A nanobody against an AMP-binding enzyme C-terminal domain

The surface covered by the nanobody lies on an AMP-binding enzyme C-terminal domain-containing protein. It comprises a loop with an exposed phenylalanine, the helix that follows, a short strand and a helix near the C-terminus. Every structure and binding outcome here is computed, and none has been measured.

Target sequence: MEGESKLLLFVVLKQGVFLDSTLVERIKQKVSSELSPRFVPDEVYQVEEIPKTLNGKKLEVPVKRILMGTPLEKAVNIGAVSNPSSLNFFIELAKKRVKSS

Starting nanobody: QVKLEESGGGLVQAGGSLRLSCAASGRTFDLHSMGWFRQTPGKERELVAAILWFSDSTHYADSVKGRFTISRDNAKSTVYLQMNSLKPEDTAVYYCAAFDPRLNKDYWGPGTQVTVSS

In silico complex, binder last:
Amino acid sequence: MEGESKLLLFVVLKQGVFLDSTLVERIKQKVSSELSPRFVPDEVYQVEEIPKTLNGKKLEVPVKRILMGTPLEKAVNIGAVSNPSSLNFFIELAKKRVKSS
Amino acid sequence: QVKLEESGGGLVQAGGSLRLSCAASGRTFDLHSMGWFRQTPGKERELVAAILWFSDSTHYADSVKGRFTISRDNAKSTVYLQMNSLKPEDTAVYYCAAFDPRLNKDYWGPGTQVTVSS
């Protein structure tokens, strides 16, 4: 059965909070209870900020394309991103995940 | 498995400096963040400084801002804590910690003693 996709969650945390296994488990439990067990993330990552459009909307589809290995210039229009430096984390994570796959 | 090993602790006079090192070995490629905690007897461990694995993003406790600097050498899988202008209240056991989000696993070093004499 092929279908080895992973559900990843990216969070912005307050200053002084260290993302550890205890906090991840609390996040997973909250997702399970407030949404459903099917949406519990496999992995939780801390980021400084979520990539957004100039209108403040989250860039979900472009981020997914970057993580799947799509070259940056094809995945997103940089001129439409209000915080383009936020994409660097996802570019680097994609490199690690491609090599792991 | 990741192993963390601190070094650089010791005795120093107030106003002095120390540089702590935390060498990570094993499966270090997937580590997301590393940091330094400290603990005095009878108190809970407190976060001192943290650094995200690929960025310059750093976090500091208010009590050490401007005096301590965390940095990372990815080629050596090592994190450093430069501690300047040390005060007696900085006396503690300093622990290196890391988190691997792929395994959802915490790693801790055995700790290194820092003692600041007046």

Residues are numbered sequentially along each chain, not by an antibody scheme. At the start, the nanobody's framework covers the target's Phe18, while its binding loops spread around it: CDR1 reaches the strand at Tyr45 and Gln46, CDR2 meets Glu48 and the helix bearing Phe89 and Lys96, and CDR3 lies along Leu19 to Glu25. All mutations are in the nanobody, and each mutant is compared with its parent, the best design so far.

1. With asparagine in place of Ser33, alanine in place of His59 and histidine in place of Arg102, predicted engagement of the target persists essentially unchanged. Position 59 loses its hydrogen bond to the target's Gln15. Position 102 trades a bond to the target's Ser100 for one to Glu43, and no longer holds a positive charge near Arg97. Gains and losses may cancel, and the parent stays.

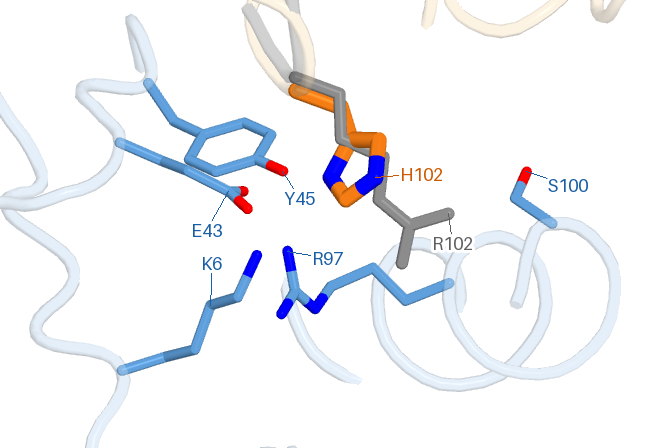
Histidine in place of Arg102 near the target's Glu43, Arg97 and Ser100, with the old side chain gray, the new one orange and target residues blue. The close-ups each come from a single predicted structure, whose polar contacts are dashed; the text follows the consensus of the predictions, so the two can differ.

2. With proline in place of Ser55, arginine in place of Ala97, lysine in place of Arg102 and asparagine in place of Asp106, binding is presumably reduced. Proline has no hydroxyl to bond with the target's Glu48, and the framework loses some contact with the target's Phe18 and Gly16. Asn106 keeps the hydrogen bonds to the target's Ser21 and removes a like charge beside Asp20, but the mutant still falls behind.

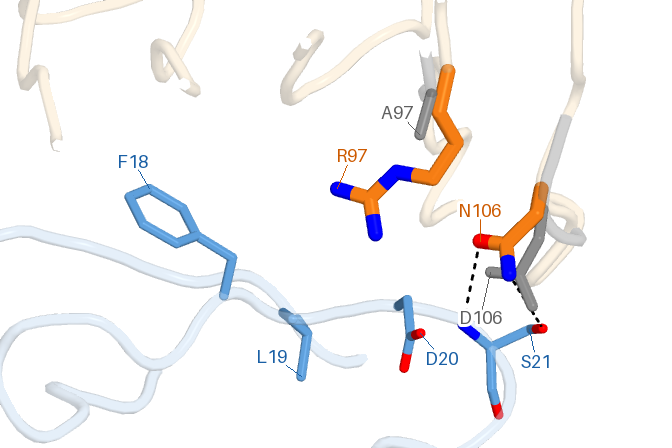
Asparagine in place of Asp106 and arginine in place of Ala97, with the target's Phe18 to Ser21.

3. Putting asparagine in place of His32, proline in place of Trp53, and alanine in place of both Phe54 and Ser57 seems to do little to predicted binding. Position 32 leaves the target's strand and position 53 largely withdraws from the C-terminal helix, while the nanobody's Asp30 gains a salt bridge to the target's Lys96. The large CDR2 rings appear dispensable in this combination. The parent is kept.

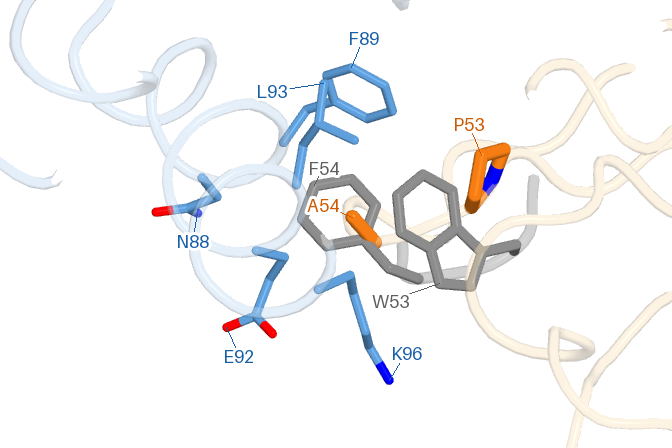
Alanine in place of Phe54 and proline in place of Trp53, facing the target's Phe89, Glu92, Leu93 and Lys96.

4. All told, the mutant with glutamine in place of Leu31, arginine in place of Gly35, leucine in place of Pro101 and isoleucine in place of Asn104 is predicted to bind far more weakly. Its position on the target is uncertain. In the parent, Pro101 rests on the target's Tyr45 and Asn104 bonds to Glu25, which isoleucine's side chain cannot do. Arginine might also crowd the target's Phe18.

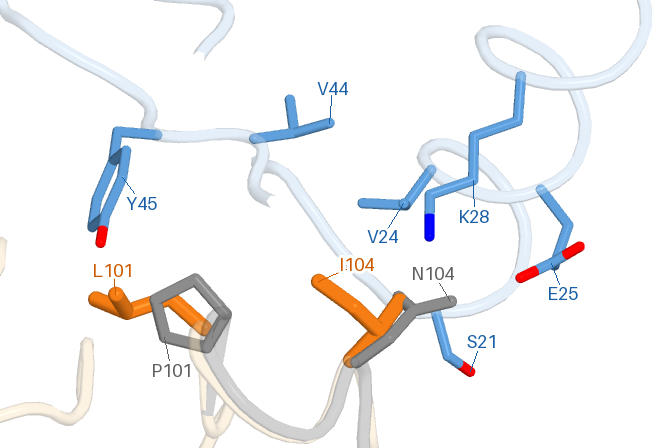
Isoleucine in place of Asn104 and leucine in place of Pro101, with the target's Val24, Glu25 and Tyr45.

5. Set phenylalanine in place of Leu52, tryptophan in place of Phe54, and isoleucine in place of both Ala98 and Phe99 against the parent, and the parent has a large predicted advantage. Again no reliable arrangement emerges. The ring of Phe99 lay across the target's Phe18 to Ser21 and Val24, a patch that a shorter, branched side chain may cover poorly.

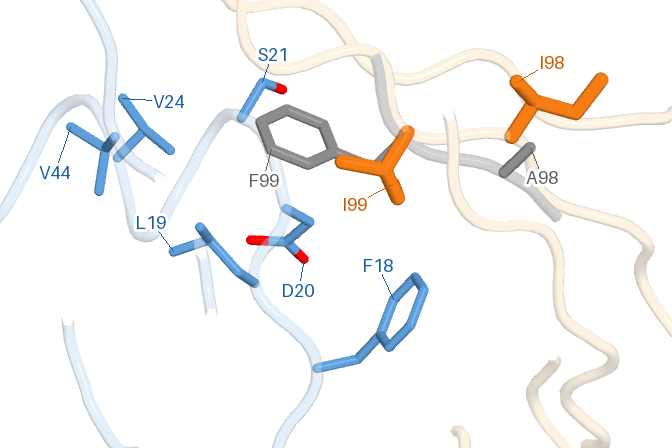
Isoleucine in place of Phe99 and Ala98, beside the target's Phe18 to Ser21 and Val24.

6. With asparagine in place of His32, histidine in place of Ser33, leucine in place of Trp53 and tyrosine in place of Phe99, predicted engagement intensifies. Tyr99 preserves the old ring's contacts. His33 takes over the hydrogen bond to the backbone of the target's Gln46 from position 32, and Leu53 lies against the target's Tyr45 and Phe89. The nanobody's Asp30 also pairs with the target's Lys96. No single mutation can be credited, and all four carry into the new parent.

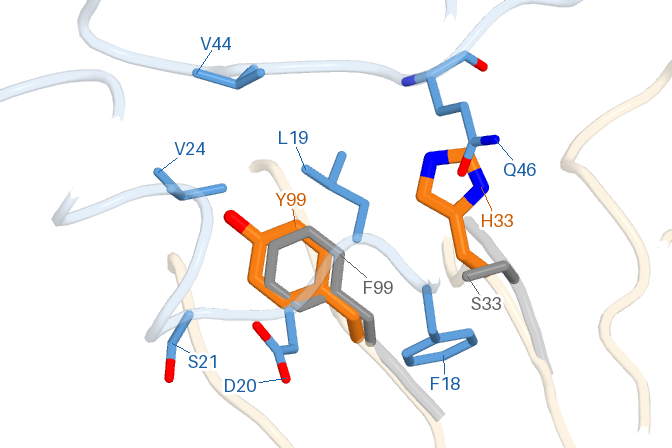
Tyrosine in place of Phe99 and histidine in place of Ser33, with the target's Phe18, Val24 and Gln46.

7. With serine in place of Asp30, isoleucine in place of Phe54 and glycine in place of Tyr99, binding is presumably much reduced. Ile54 touches the same helix residues as before, but the salt bridge to the target's Lys96 disappears. Glycine abandons the whole patch that Tyr99 covered, plausibly the larger cost.

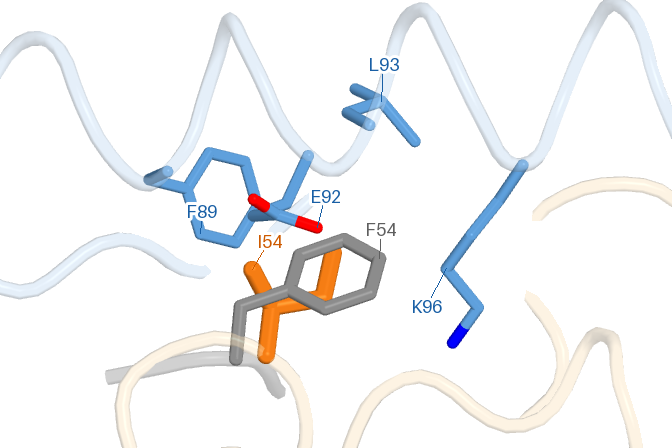
Isoleucine in place of Phe54, against the target's Phe89, Glu92, Leu93 and Lys96.

8. Serine in place of His33, tryptophan in place of Leu53 and arginine in place of Tyr99 seem to hurt predicted binding badly. The first two restore starting residues, so suspicion falls mainly on Arg99. It bonds to the backbone of the target's Leu19 and Val44 but gives up Phe18, Ser21 and Val24. New hydrogen bonds apparently do not replace a ring's broad contact.

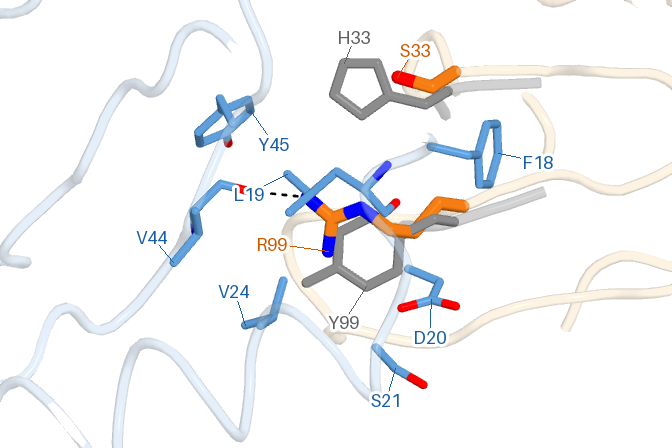
Arginine in place of Tyr99 and serine in place of His33, with the target's Phe18, Leu19, Val24 and Val44.

9. All told, the mutant with serine in place of Phe29, asparagine in place of Phe54 and threonine in place of Ser55 is predicted to bind more strongly. Asn54 stays against the target's Phe89 and Glu92 and adds a hydrogen bond to Lys96. Thr55, previously a serine with no steady contact, bonds to the target's Glu48 and touches Asn88 and Phe89, as suits a side chain with both a hydroxyl and a methyl. The nanobody's Asn32 takes the strand's backbone bond from His33, while Asp30 loses its salt bridge. This mutant becomes the parent.

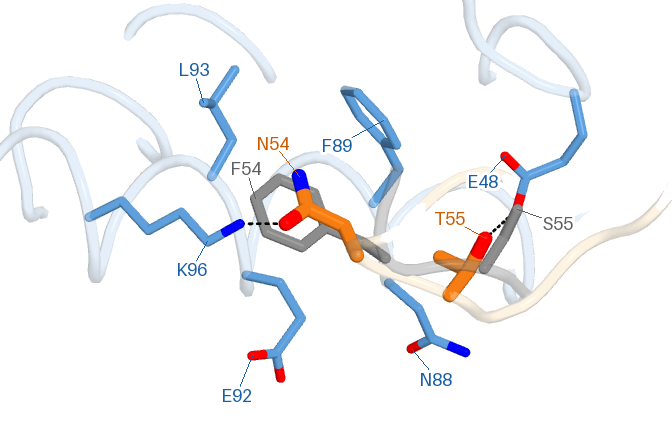
Asparagine in place of Phe54 and threonine in place of Ser55, with the target's Glu48, Asn88, Phe89 and Lys96.

10. Compare isoleucine in place of Asn32, glutamine in place of Asn54, methionine in place of Ala98 and glutamate in place of Asp106 with the parent, and the prediction strongly favors the parent. Ile32 cannot make the side-chain bond to the target's Gln46 backbone, and Gln54 loses Lys96 and Glu92. Glu106 retains its bonds to the target's Ser21. Even one extra methylene, as at position 54, may misplace a polar group.

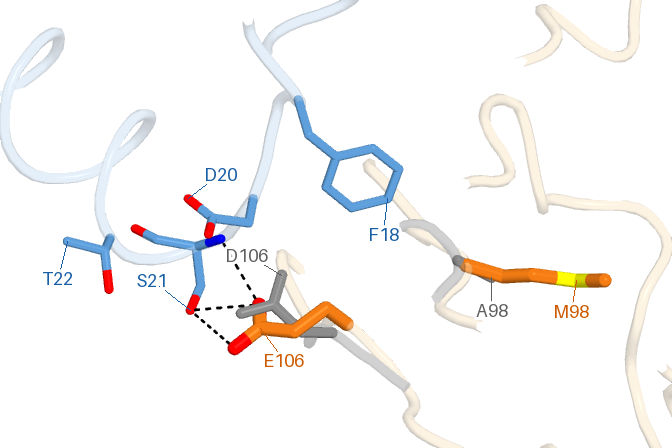
Glutamate in place of Asp106 and methionine in place of Ala98, with the target's Phe18, Asp20 and Ser21.

11. With proline in place of Ser29, glutamate in place of Leu52 and lysine in place of Tyr99, predicted engagement wanes sharply. No dependable complex is obtained, so explanations are tentative. Leu52 lay along the target's Gln46 to Glu48, where glutamate would face a like charge, and lysine removes the ring at position 99.

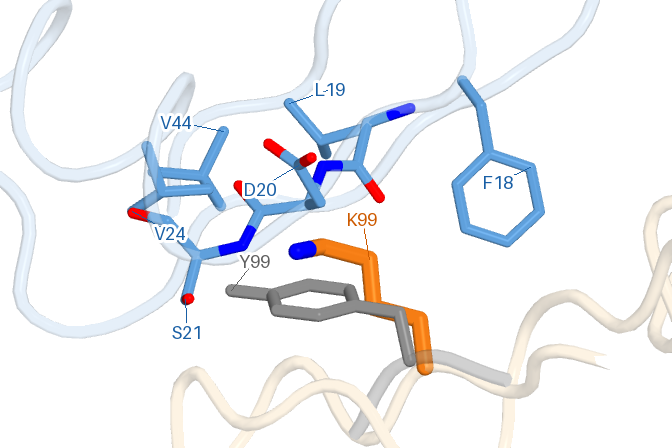
Lysine in place of Tyr99, laid onto the parent's pose beside the target's Leu19 to Ser21 and Val24.

12. With leucine in place of Ser29, proline in place of Leu31, tyrosine in place of Gly35 and glycine in place of Asp106, binding is presumably far weaker. Tyr35 gains contact with the target's Phe18 and bonds to Leu19 and Gln46, but the nanobody's His33 is drawn away from that loop. Gly106 lets go of the target's Asp20 and Ser21, probably removing an anchor for CDR3.

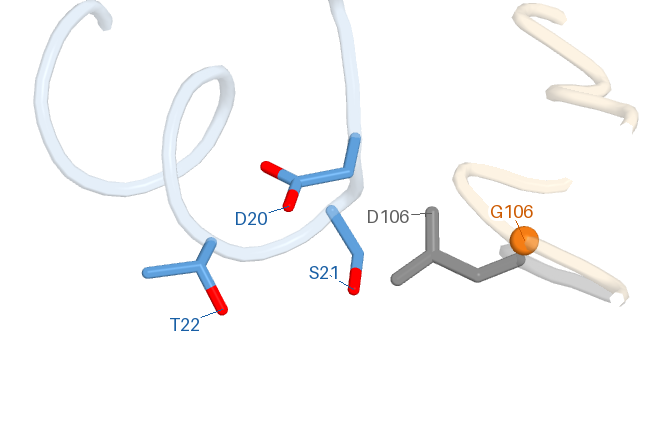
Glycine in place of Asp106, near the target's Asp20, Ser21 and Thr22.

13. Glycine in place of both Ser29 and Asp30, with alanine in place of Ser57, seems to make no real difference to predicted binding. The first two positions had little contact to lose, and Ala57 still rests on the target's Glu48. These side chains appear to contribute little, and the parent remains.

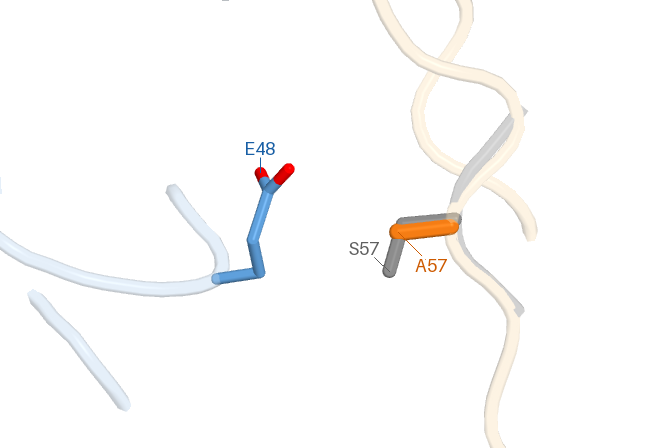
Alanine in place of Ser57, next to the target's Glu48.

14. All told, the mutant with tyrosine in place of Asn32, serine in place of Asn54 and leucine in place of Ser57 is expected to bind much more weakly. Tyr32 still touches the target's Tyr45 and Phe89 but lacks the bond to Gln46, and Ser54 no longer reaches Glu92 or Lys96. The nanobody's Leu52 also loosens from the target. Added bulk apparently does not compensate for these losses.

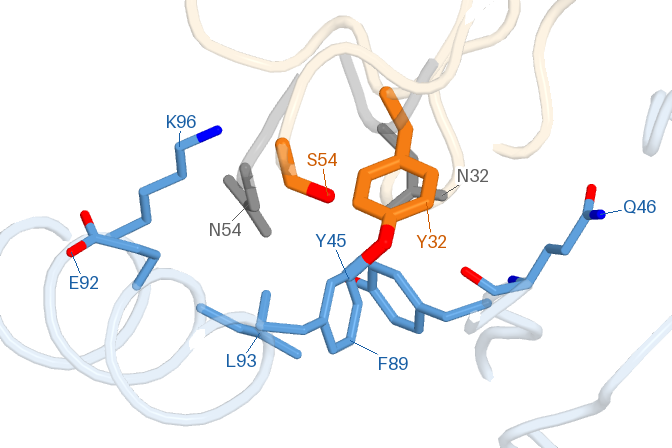
Tyrosine in place of Asn32 and serine in place of Asn54, with the target's Tyr45, Gln46, Phe89 and Lys96.

15. Weigh serine in place of Gly35, leucine in place of Ala98 and isoleucine in place of Asn104 against the parent, and the predicted advantage goes to the parent. Ile104 keeps contact with the target's Ser21 and Val24 but loses the bond to Glu25. Neither of the other new side chains holds the target, and the nanobody's Phe37 slips off the target's Phe18, perhaps through changed packing nearby.

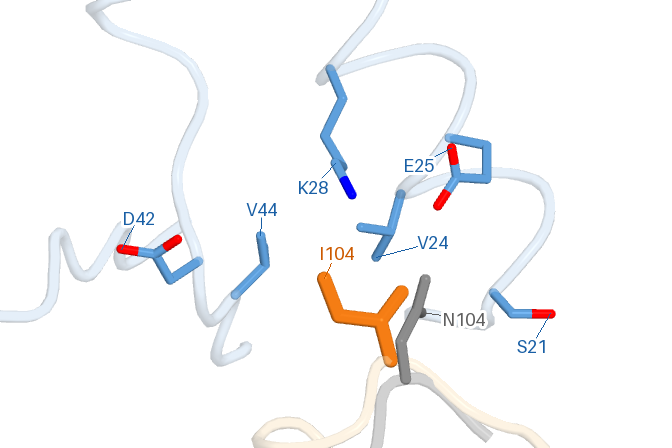
Isoleucine in place of Asn104, with the target's Ser21, Val24 and Glu25.

16. With tyrosine in place of Leu52, serine in place of Thr55, lysine in place of Ser57 and leucine in place of Asn104, predicted engagement wanes. Tyr52 bonds to the target's Gln46, and Lys57 forms a salt bridge with Glu49. However, Ser55 loses the target's Asn88 and Phe89, and Leu104 shifts from Ser21 and Glu25 toward Lys28 and the strand. The contacts alone do not show why the losses prevail.

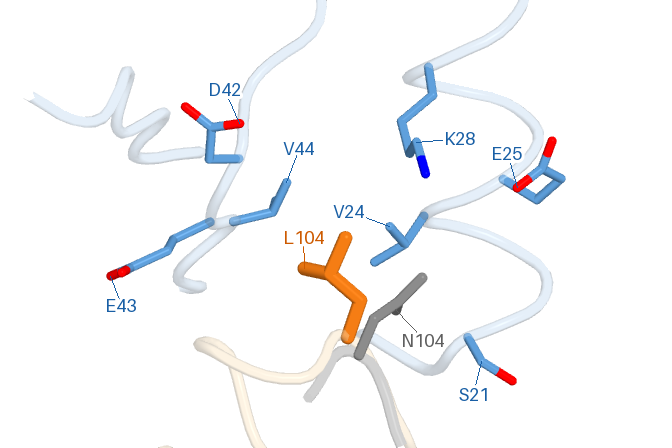
Leucine in place of Asn104, with the target's Val24, Glu25, Lys28, Glu43 and Val44.

17. With phenylalanine in place of Gly35, isoleucine in place of Leu52 and histidine in place of Tyr99, binding is presumably greatly reduced. Phe35 meets the target's Phe18, but Ile52 retains only Glu48 and His99 only Asp20. The nanobody's Asn32 also loses its hold on the strand. A smaller, more polar ring seems a poor substitute at position 99, though crowding by Phe35 may contribute.

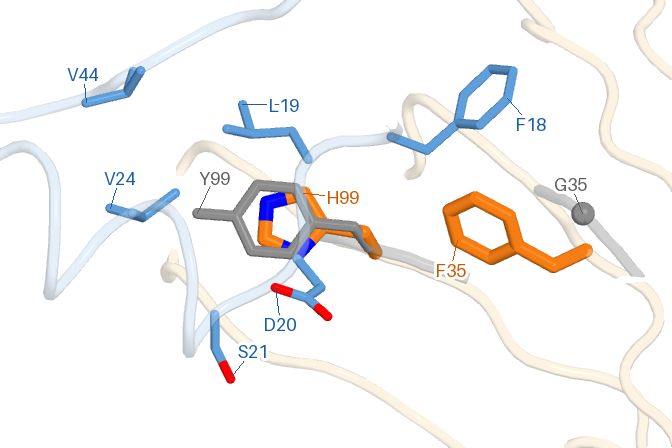
Histidine in place of Tyr99 and phenylalanine in place of Gly35, with the target's Phe18, Asp20 and Val24.

18. Isoleucine in place of Asn32, leucine in place of His33, alanine in place of Arg102 and serine in place of Asn104 seem to hurt predicted binding severely. The mutant cannot be placed with confidence. It removes the side chains that bonded to the target's Gln46, Leu19 and Glu25, which may leave too little to orient the nanobody.

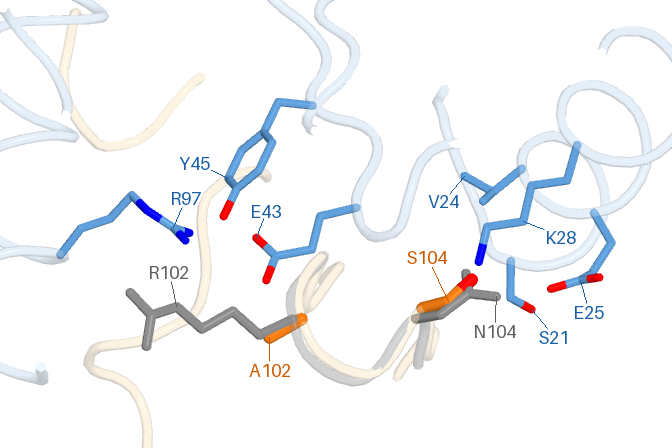
Alanine in place of Arg102 and serine in place of Asn104, laid onto the parent's pose near the target's Glu25, Glu43 and Arg97.

19. All told, the mutant with asparagine in place of Ser29, lysine in place of Asn32 and alanine in place of Thr55 is predicted to bind far more weakly. Lys32 loses the bond to the target's Gln46 and brings positive charge near Lys96, whose bond with the nanobody's Asn54 disappears. Ala55 relinquishes the target's Glu48, Asn88 and Phe89. Repulsion and lost contact probably both contribute.

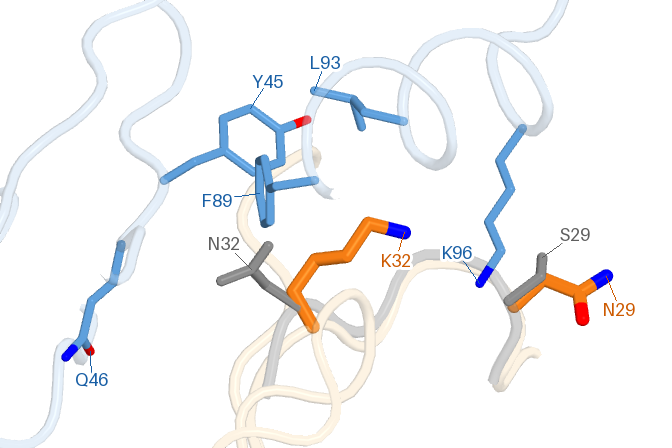
Lysine in place of Asn32 and asparagine in place of Ser29, with the target's Tyr45, Gln46, Phe89 and Lys96.

The best design is mutant 9, which also carries the mutations of mutant 6. It has a confidently modelled interface and is predicted to bind far better than the starting nanobody.

Final nanobody: QVKLEESGGGLVQAGGSLRLSCAASGRTSDLNHMGWFRQTPGKERELVAAILLNTDSTHYADSVKGRFTISRDNAKSTVYLQMNSLKPEDTAVYYCAAYDPRLNKDYWGPGTQVTVSS

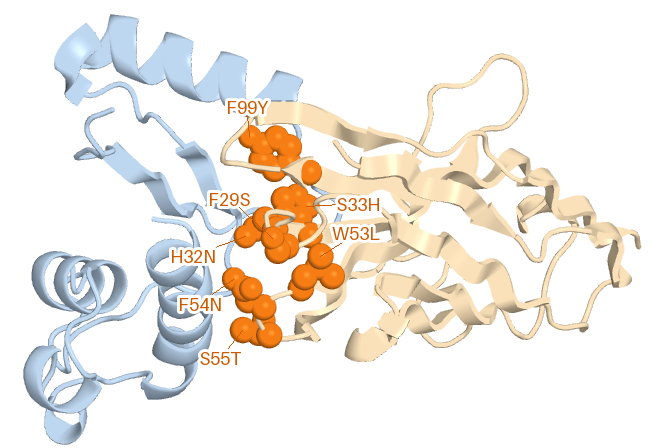
The final complex, with the target pale blue, the nanobody pale orange and side chains that differ from the start as orange spheres.

What does this target want from a binder? Since mutations came in groups, each preference is an inference. The predictions favor a large, uncharged aromatic at nanobody position 99, tyrosine or phenylalanine, across the target's Leu19 to Val24 patch. They also favor covering the target's Phe18 with the nanobody's His33, Phe37, Leu47, Ala50 and Ala97, and keeping Leu52 along the target's Gln46 to Glu48.

Around this core, the predictions favor compact polar side chains: the nanobody's Asn32 and His33 for the target's backbone at Gln46 and Leu19, Asn54 for Lys96, Thr55 for Glu48 and Phe89, Asn104 for Glu25, and Asp106 for Ser21. Nanobody positions 29, 30 and 57 tolerate small residues. The changes to avoid, on these predictions, are enlarging the nanobody's Gly35 or Ala98, placing hydrophobic or positive side chains at 32 or hydrophobic ones at 104, and giving up the large ring at 99, even in exchange for new hydrogen bonds.